Interviewer: The target is the replication-associated protein G2P C-terminal domain-containing protein from Pseudomonadaceae.

Its sequence is: MTCRELIETLLSRQIVSSQLSAYSTAIYYQLWREGCVFDSSDRSVQTHRARLRKLGFDIVKPYVAE

The starting antibody Fv, numbered sequentially along its heavy (HC) and light (LC) chains, is: VH: QVQLQQSGPRLVRPSQTLSLTCAISGDSVDSQYSLWSWIRQSPSRGLEWLGRTLFYLEWSNDYAVSVKSRITVNPDTSRNQFTLQLNSVTPEDTALYYCARSLLLHPDFDIWGQGTLVTVSS VL: QSALTQPASVSGSPGQSITISCTGTSSNIGGGYPVSWYQQHPDKAPKVLLYEDSKRASGVSSRFSGSKSGNTASLTISGLQAEDQADYHCSSLGILDLYVFGGGTKLTVL

Designer: All structures here, and every verdict on binding, are computed rather than measured.

Interviewer: What happens with HC L57V and E58G, in CDR-H2?

Designer: Predicted binding is weaker. In the starting design, our baseline, HC L57 rests against target R4 while HC E58 forms a salt bridge with it. Valine is shorter and glycine has no charge, so both contacts may suffer, although the mutant has no reliable pose to show this.

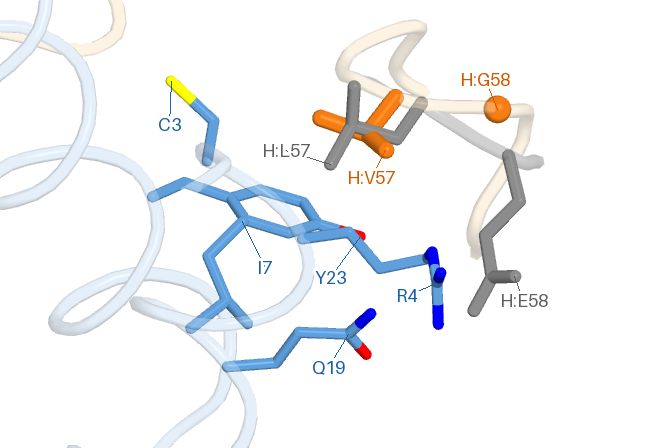
HC L57V and E58G near target R4 and I7, with old side chains gray, new ones orange and target residues blue. Throughout, dashed lines are the polar contacts of just the one model drawn; the discussion ignores those that don't recur across predictions.

Interviewer: How about HC L35N with LC D97G?

Designer: Predicted affinity is far lower. HC L35 in CDR-H1 and LC D97 in CDR-L3 both lie against target L20, and the aspartate also hydrogen-bonds to target S18 and S21. The mutant cannot be placed confidently, but it probably gives up both nonpolar contact and hydrogen bonds.

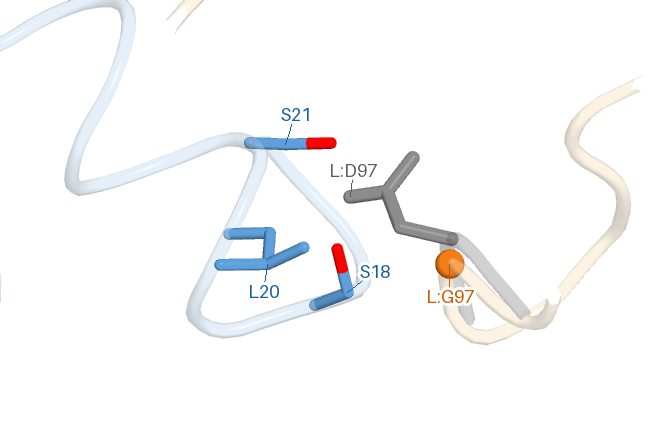
LC D97G, overlaid on the baseline pose, by target S18, L20 and S21.

Interviewer: And two histidines, HC L104H and LC D97H?

Designer: That mutant is predicted to bind much worse. HC L104 in CDR-H3 sits among target L20, Y23 and I27, a hydrophobic patch that may suit polar histidine poorly. The serine hydrogen bonds of LC D97 are also at risk, and no dependable pose emerges to clarify either effect.

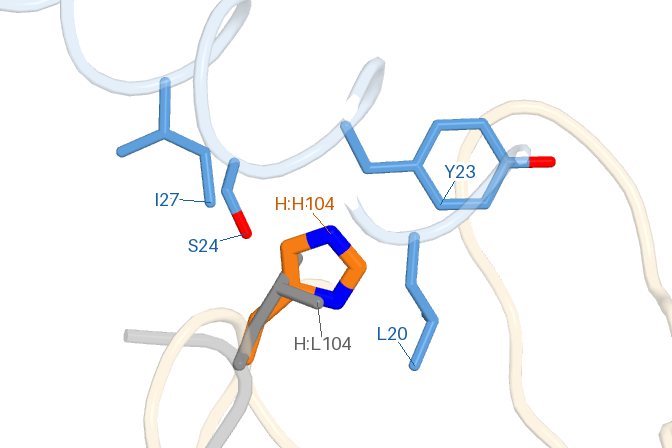
HC L104H, overlaid on the baseline pose, among target L20, Y23, S24 and I27.

Interviewer: What do HC L105N and LC L96T do?

Designer: They make predicted binding far weaker. HC L105 in CDR-H3 leans on target I27 and Y28, whereas LC L96 in CDR-L3 only grazes target S17 and S18. I suspect the lost HC leucine matters more, but the substitutions come together and the new pose is uncertain.

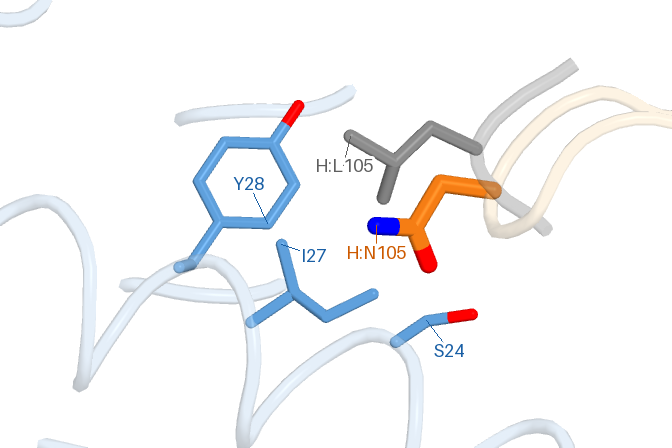
HC L105N, overlaid on the baseline pose, near target I27 and Y28.

Interviewer: What about HC Y33W with R52M?

Designer: Predicted affinity is lower. HC Y33 in CDR-H1 brushes target I27, and HC R52 in CDR-H2 presses against target L20. The larger ring or the lost charge could be responsible, but without a trustworthy pose the cause stays open.

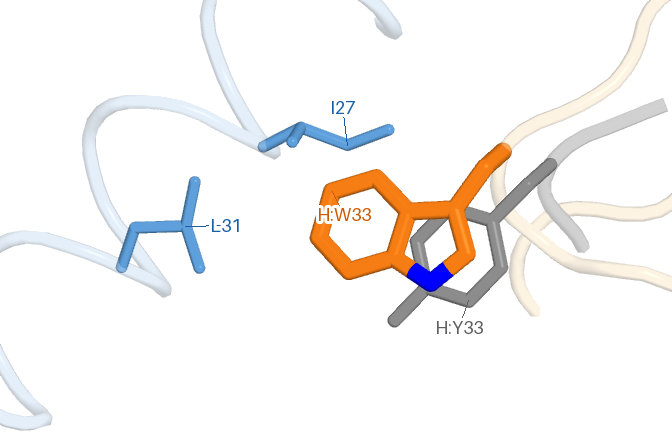
HC Y33W beside target I27 and L31.

Interviewer: And HC L104I alone?

Designer: It is predicted to bind better and becomes the baseline. Leucine contacts target L20, Y23 and I27, with a backbone hydrogen bond to S24. Isoleucine keeps L20 and I27 and packs against S24, losing that bond and the Y23 contact. These contacts do not obviously explain the gain; perhaps branching nearer the backbone fits this helix surface better.

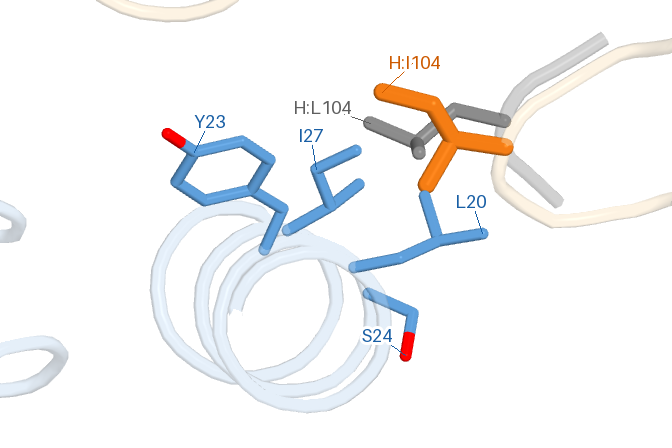
HC L104I among target L20, Y23, S24 and I27.

Interviewer: From there, what does HC L57D do?

Designer: Predicted binding is much weaker. Aspartate might seem a natural partner for target R4, but leucine can lie along the arginine's hydrocarbon stem, and HC E58 already supplies a negative charge. With no reliable pose, I can only infer that a second acid is a poor trade for that packing.

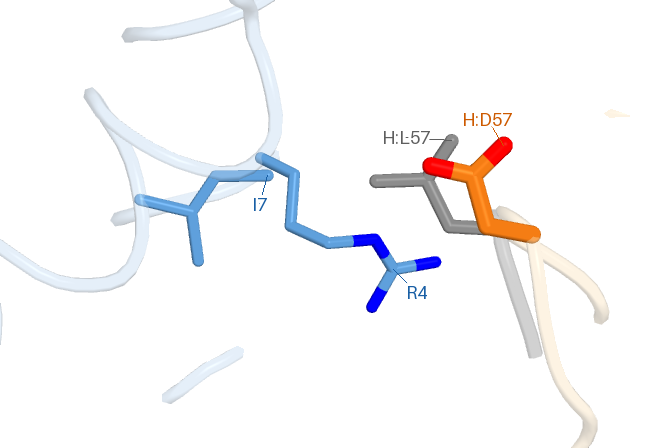
HC L57D, overlaid on the baseline pose, near target R4 and I7.

Interviewer: How does HC Q32I with L54Y fare?

Designer: Predicted affinity is higher, so both join the baseline. In CDR-H2, HC L54 reaches only target Y23, while tyrosine spans L20 too. In CDR-H1, HC I32 grazes target I27, where glutamine has no steady contact. Target Y23 also gains a backbone hydrogen bond with HC Y56 and packing from HC I104, though HC L105 loses contact with target S24. Broader coverage by the ring plausibly helps, but either substitution could contribute.

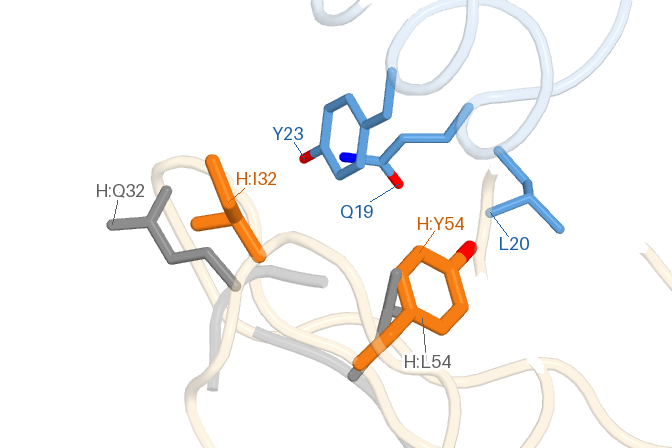
HC L54Y and Q32I, with target Q19, L20 and Y23.

Interviewer: What about HC I104Y?

Designer: This mutant is predicted to bind worse. Tyrosine meets the same target residues as isoleucine: L20, Y23, S24 and I27. HC L57 gains contact with target I7, but HC Y56 loses its backbone hydrogen bond to target Y23, suggesting that the extra bulk shifts the fit.

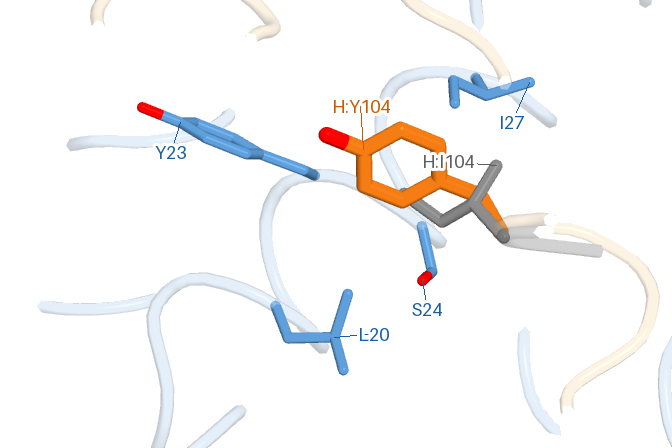
HC I104Y among target L20, Y23, S24 and I27.

Interviewer: And HC Y56F with L105V?

Designer: Predicted binding is weaker. HC Y56 in CDR-H2 nestles among target I7, Y23, A26 and I27 and hydrogen-bonds to Q30. Phenylalanine keeps the packing and adds target C3, but without the hydroxyl it loses the Q30 bond. HC V105 still meets target I27 and Y28, though its shorter reach may also cost something.

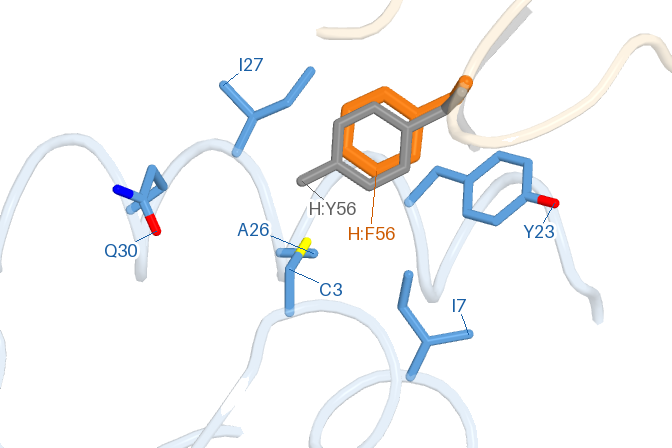
HC Y56F with target C3, I7, Y23, A26, I27 and Q30.

Interviewer: What comes of HC L57R with LC G32Q?

Designer: Predicted affinity is much lower. Leucine's packing against target R4 gives way to glancing contact with C3 and R4, possibly because the two arginines repel. HC Y56 also loses its backbone bond to target Y23. At LC 32, in CDR-L1, neither residue steadily touches the target.

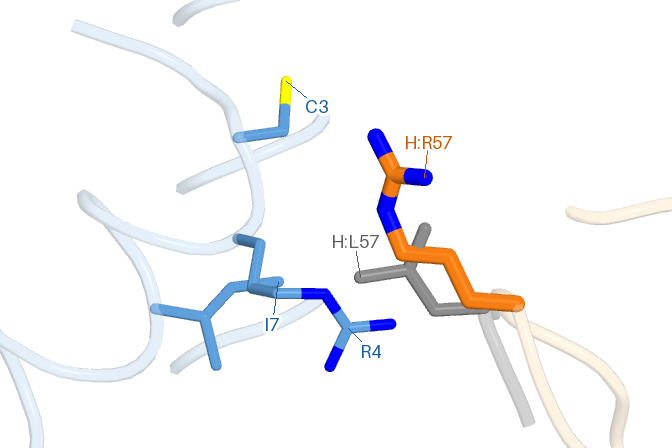
HC L57R near target C3, R4 and I7.

Interviewer: How about HC Y56D together with I104Y?

Designer: The pair is predicted to bind far worse, and its pose is unresolved. HC I104Y alone carries a smaller penalty, so Y56D appears to add to it. That substitution puts a short, charged group where a ring covers the largely nonpolar surface of target I7, Y23, A26 and I27.

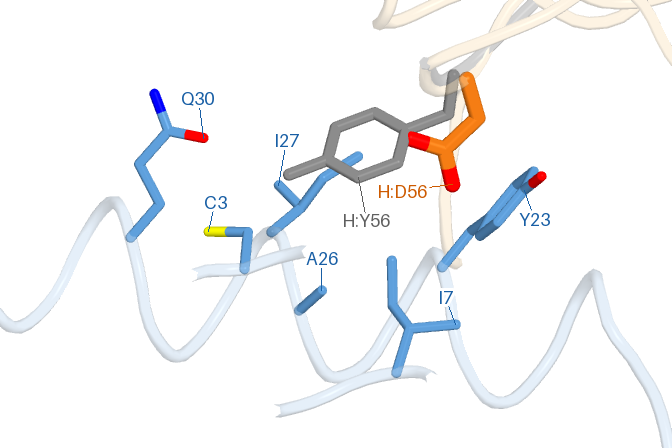
HC Y56D, overlaid on the baseline pose, by target I7, Y23, I27 and Q30.

Interviewer: And HC P107L with LC G32D?

Designer: Predicted binding is stronger, and both are carried forward. Neither original residue has a steady target contact. Now HC L107 in CDR-H3 brushes target L20, and LC D32 just reaches target R43, where opposite charges may help. HC Y56 also gains target C3, and HC S60 hydrogen-bonds to target Y23, so the benefit may be partly indirect.

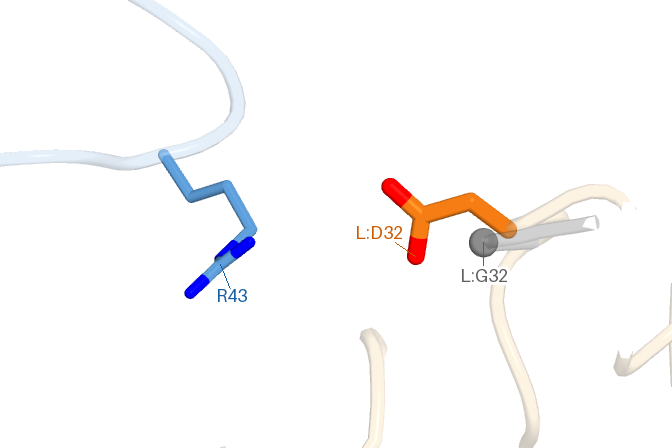
LC G32D beside target R43.

Interviewer: What happens with HC Y54L and LC K55H?

Designer: Predicted affinity is far lower. Returning to leucine gives up that position's contact with target L20, and target Y23 loses its hydrogen bonds with HC Y56 and S60. In CDR-L2, the salt bridge from LC K55 to target D42 is replaced by histidine resting on target R43. Either loss could matter.

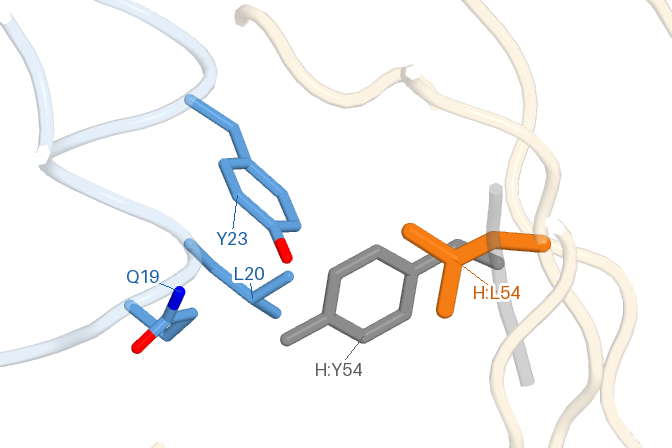
HC Y54L near target Q19, L20 and Y23.

Interviewer: And HC S60H with LC K55T?

Designer: They leave predicted binding weaker. In CDR-H2, histidine lies against target Y23 in place of serine's hydrogen bond. LC T55 forfeits the salt bridge to target D42 and only skims R43. HC Y56 loses its bonds to target Y23 and Q30, and new hydrogen bonds from LC S54 and D97 apparently do not compensate.

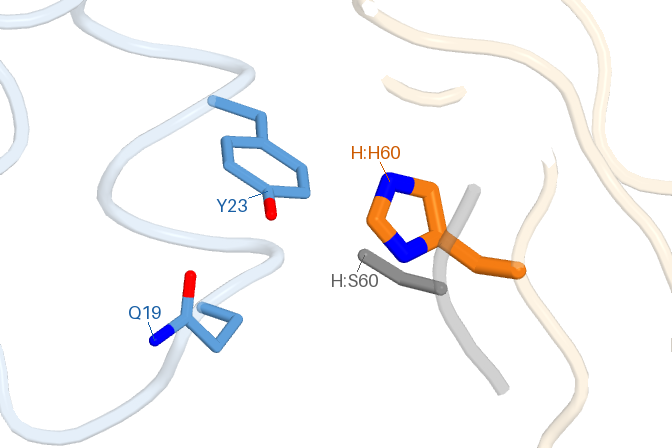
HC S60H beside target Q19 and Y23.

Interviewer: What about HC I32T with L105K?

Designer: That mutant is predicted to bind much worse. Lysine still lies against target Y28, and threonine still grazes target I27, though no longer Q30. The HC Y56 contact with target C3 and the HC S60 bond to target Y23 disappear. These changes look modest for the penalty; placing a charge against a hydrophobic surface may explain more.

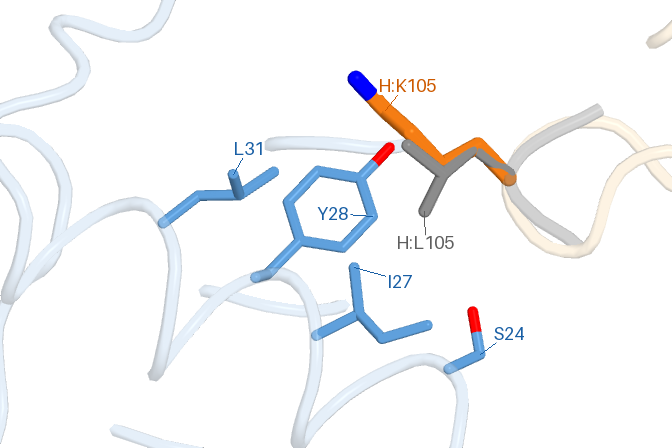
HC L105K near target S24, I27, Y28 and L31.

Interviewer: How does HC Y54W do?

Designer: Predicted affinity is lower. Tryptophan keeps target L20 and Y23 and adds Q19, but Y23 loses its hydrogen bonds with HC Y56 and S60 and its packing with HC I104. Tyrosine seems large enough to span the site without displacing its neighbours.

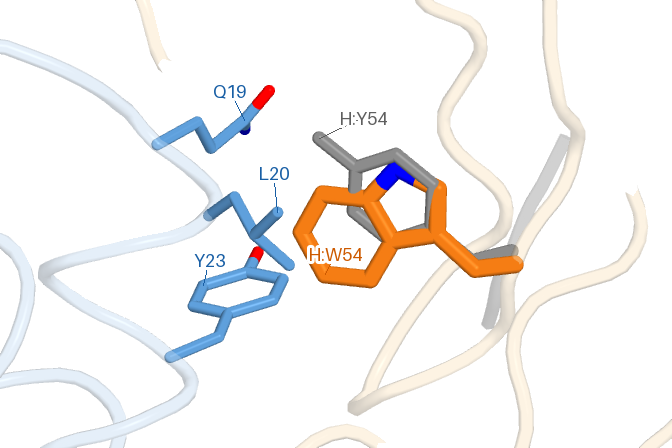
HC Y54W by target Q19, L20 and Y23.

Interviewer: Which design comes out best overall?

Designer: The baseline carrying HC Q32I, L54Y, L104I and P107L with LC G32D. It is predicted to bind far better than the start, with a confidently modelled interface.

Its sequence is: VH: QVQLQQSGPRLVRPSQTLSLTCAISGDSVDSIYSLWSWIRQSPSRGLEWLGRTYFYLEWSNDYAVSVKSRITVNPDTSRNQFTLQLNSVTPEDTALYYCARSLILHLDFDIWGQGTLVTVSS VL: QSALTQPASVSGSPGQSITISCTGTSSNIGGDYPVSWYQQHPDKAPKVLLYEDSKRASGVSSRFSGSKSGNTASLTISGLQAEDQADYHCSSLGILDLYVFGGGTKLTVL

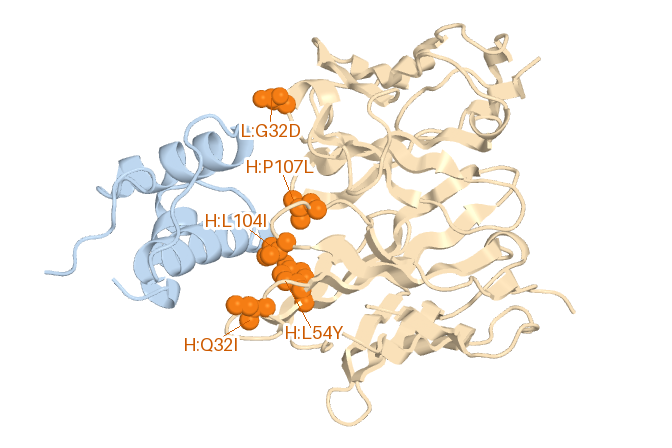
The final complex, with the target pale blue, the binder pale orange and side chains that differ from the start as orange spheres.

Interviewer: So what does this target want from a binder?

Designer: The predictions favor closely fitting, hydrophobic cover over the helical surface of target L20, Y23, I27 and Y28. That means isoleucine at HC 104, leucines at HC 35 and 105, and tyrosines at HC 54 and 56, the latter also bonding to target Q30. For target R4, they favor leucine at HC 57 beside glutamate at HC 58.

Around that core, they favor matched polar partners: LC D97 for target S18 and S21, HC S60 for target Y23, LC K55 for target D42, and perhaps LC D32 near target R43. Many of these preferences rest on paired substitutions, so individual credit is uncertain. The predictions argue against charges at HC 56, 57 or 105, polar replacements for the core's aliphatic side chains, and oversized rings such as tyrosine at HC 104 or tryptophan at HC 54.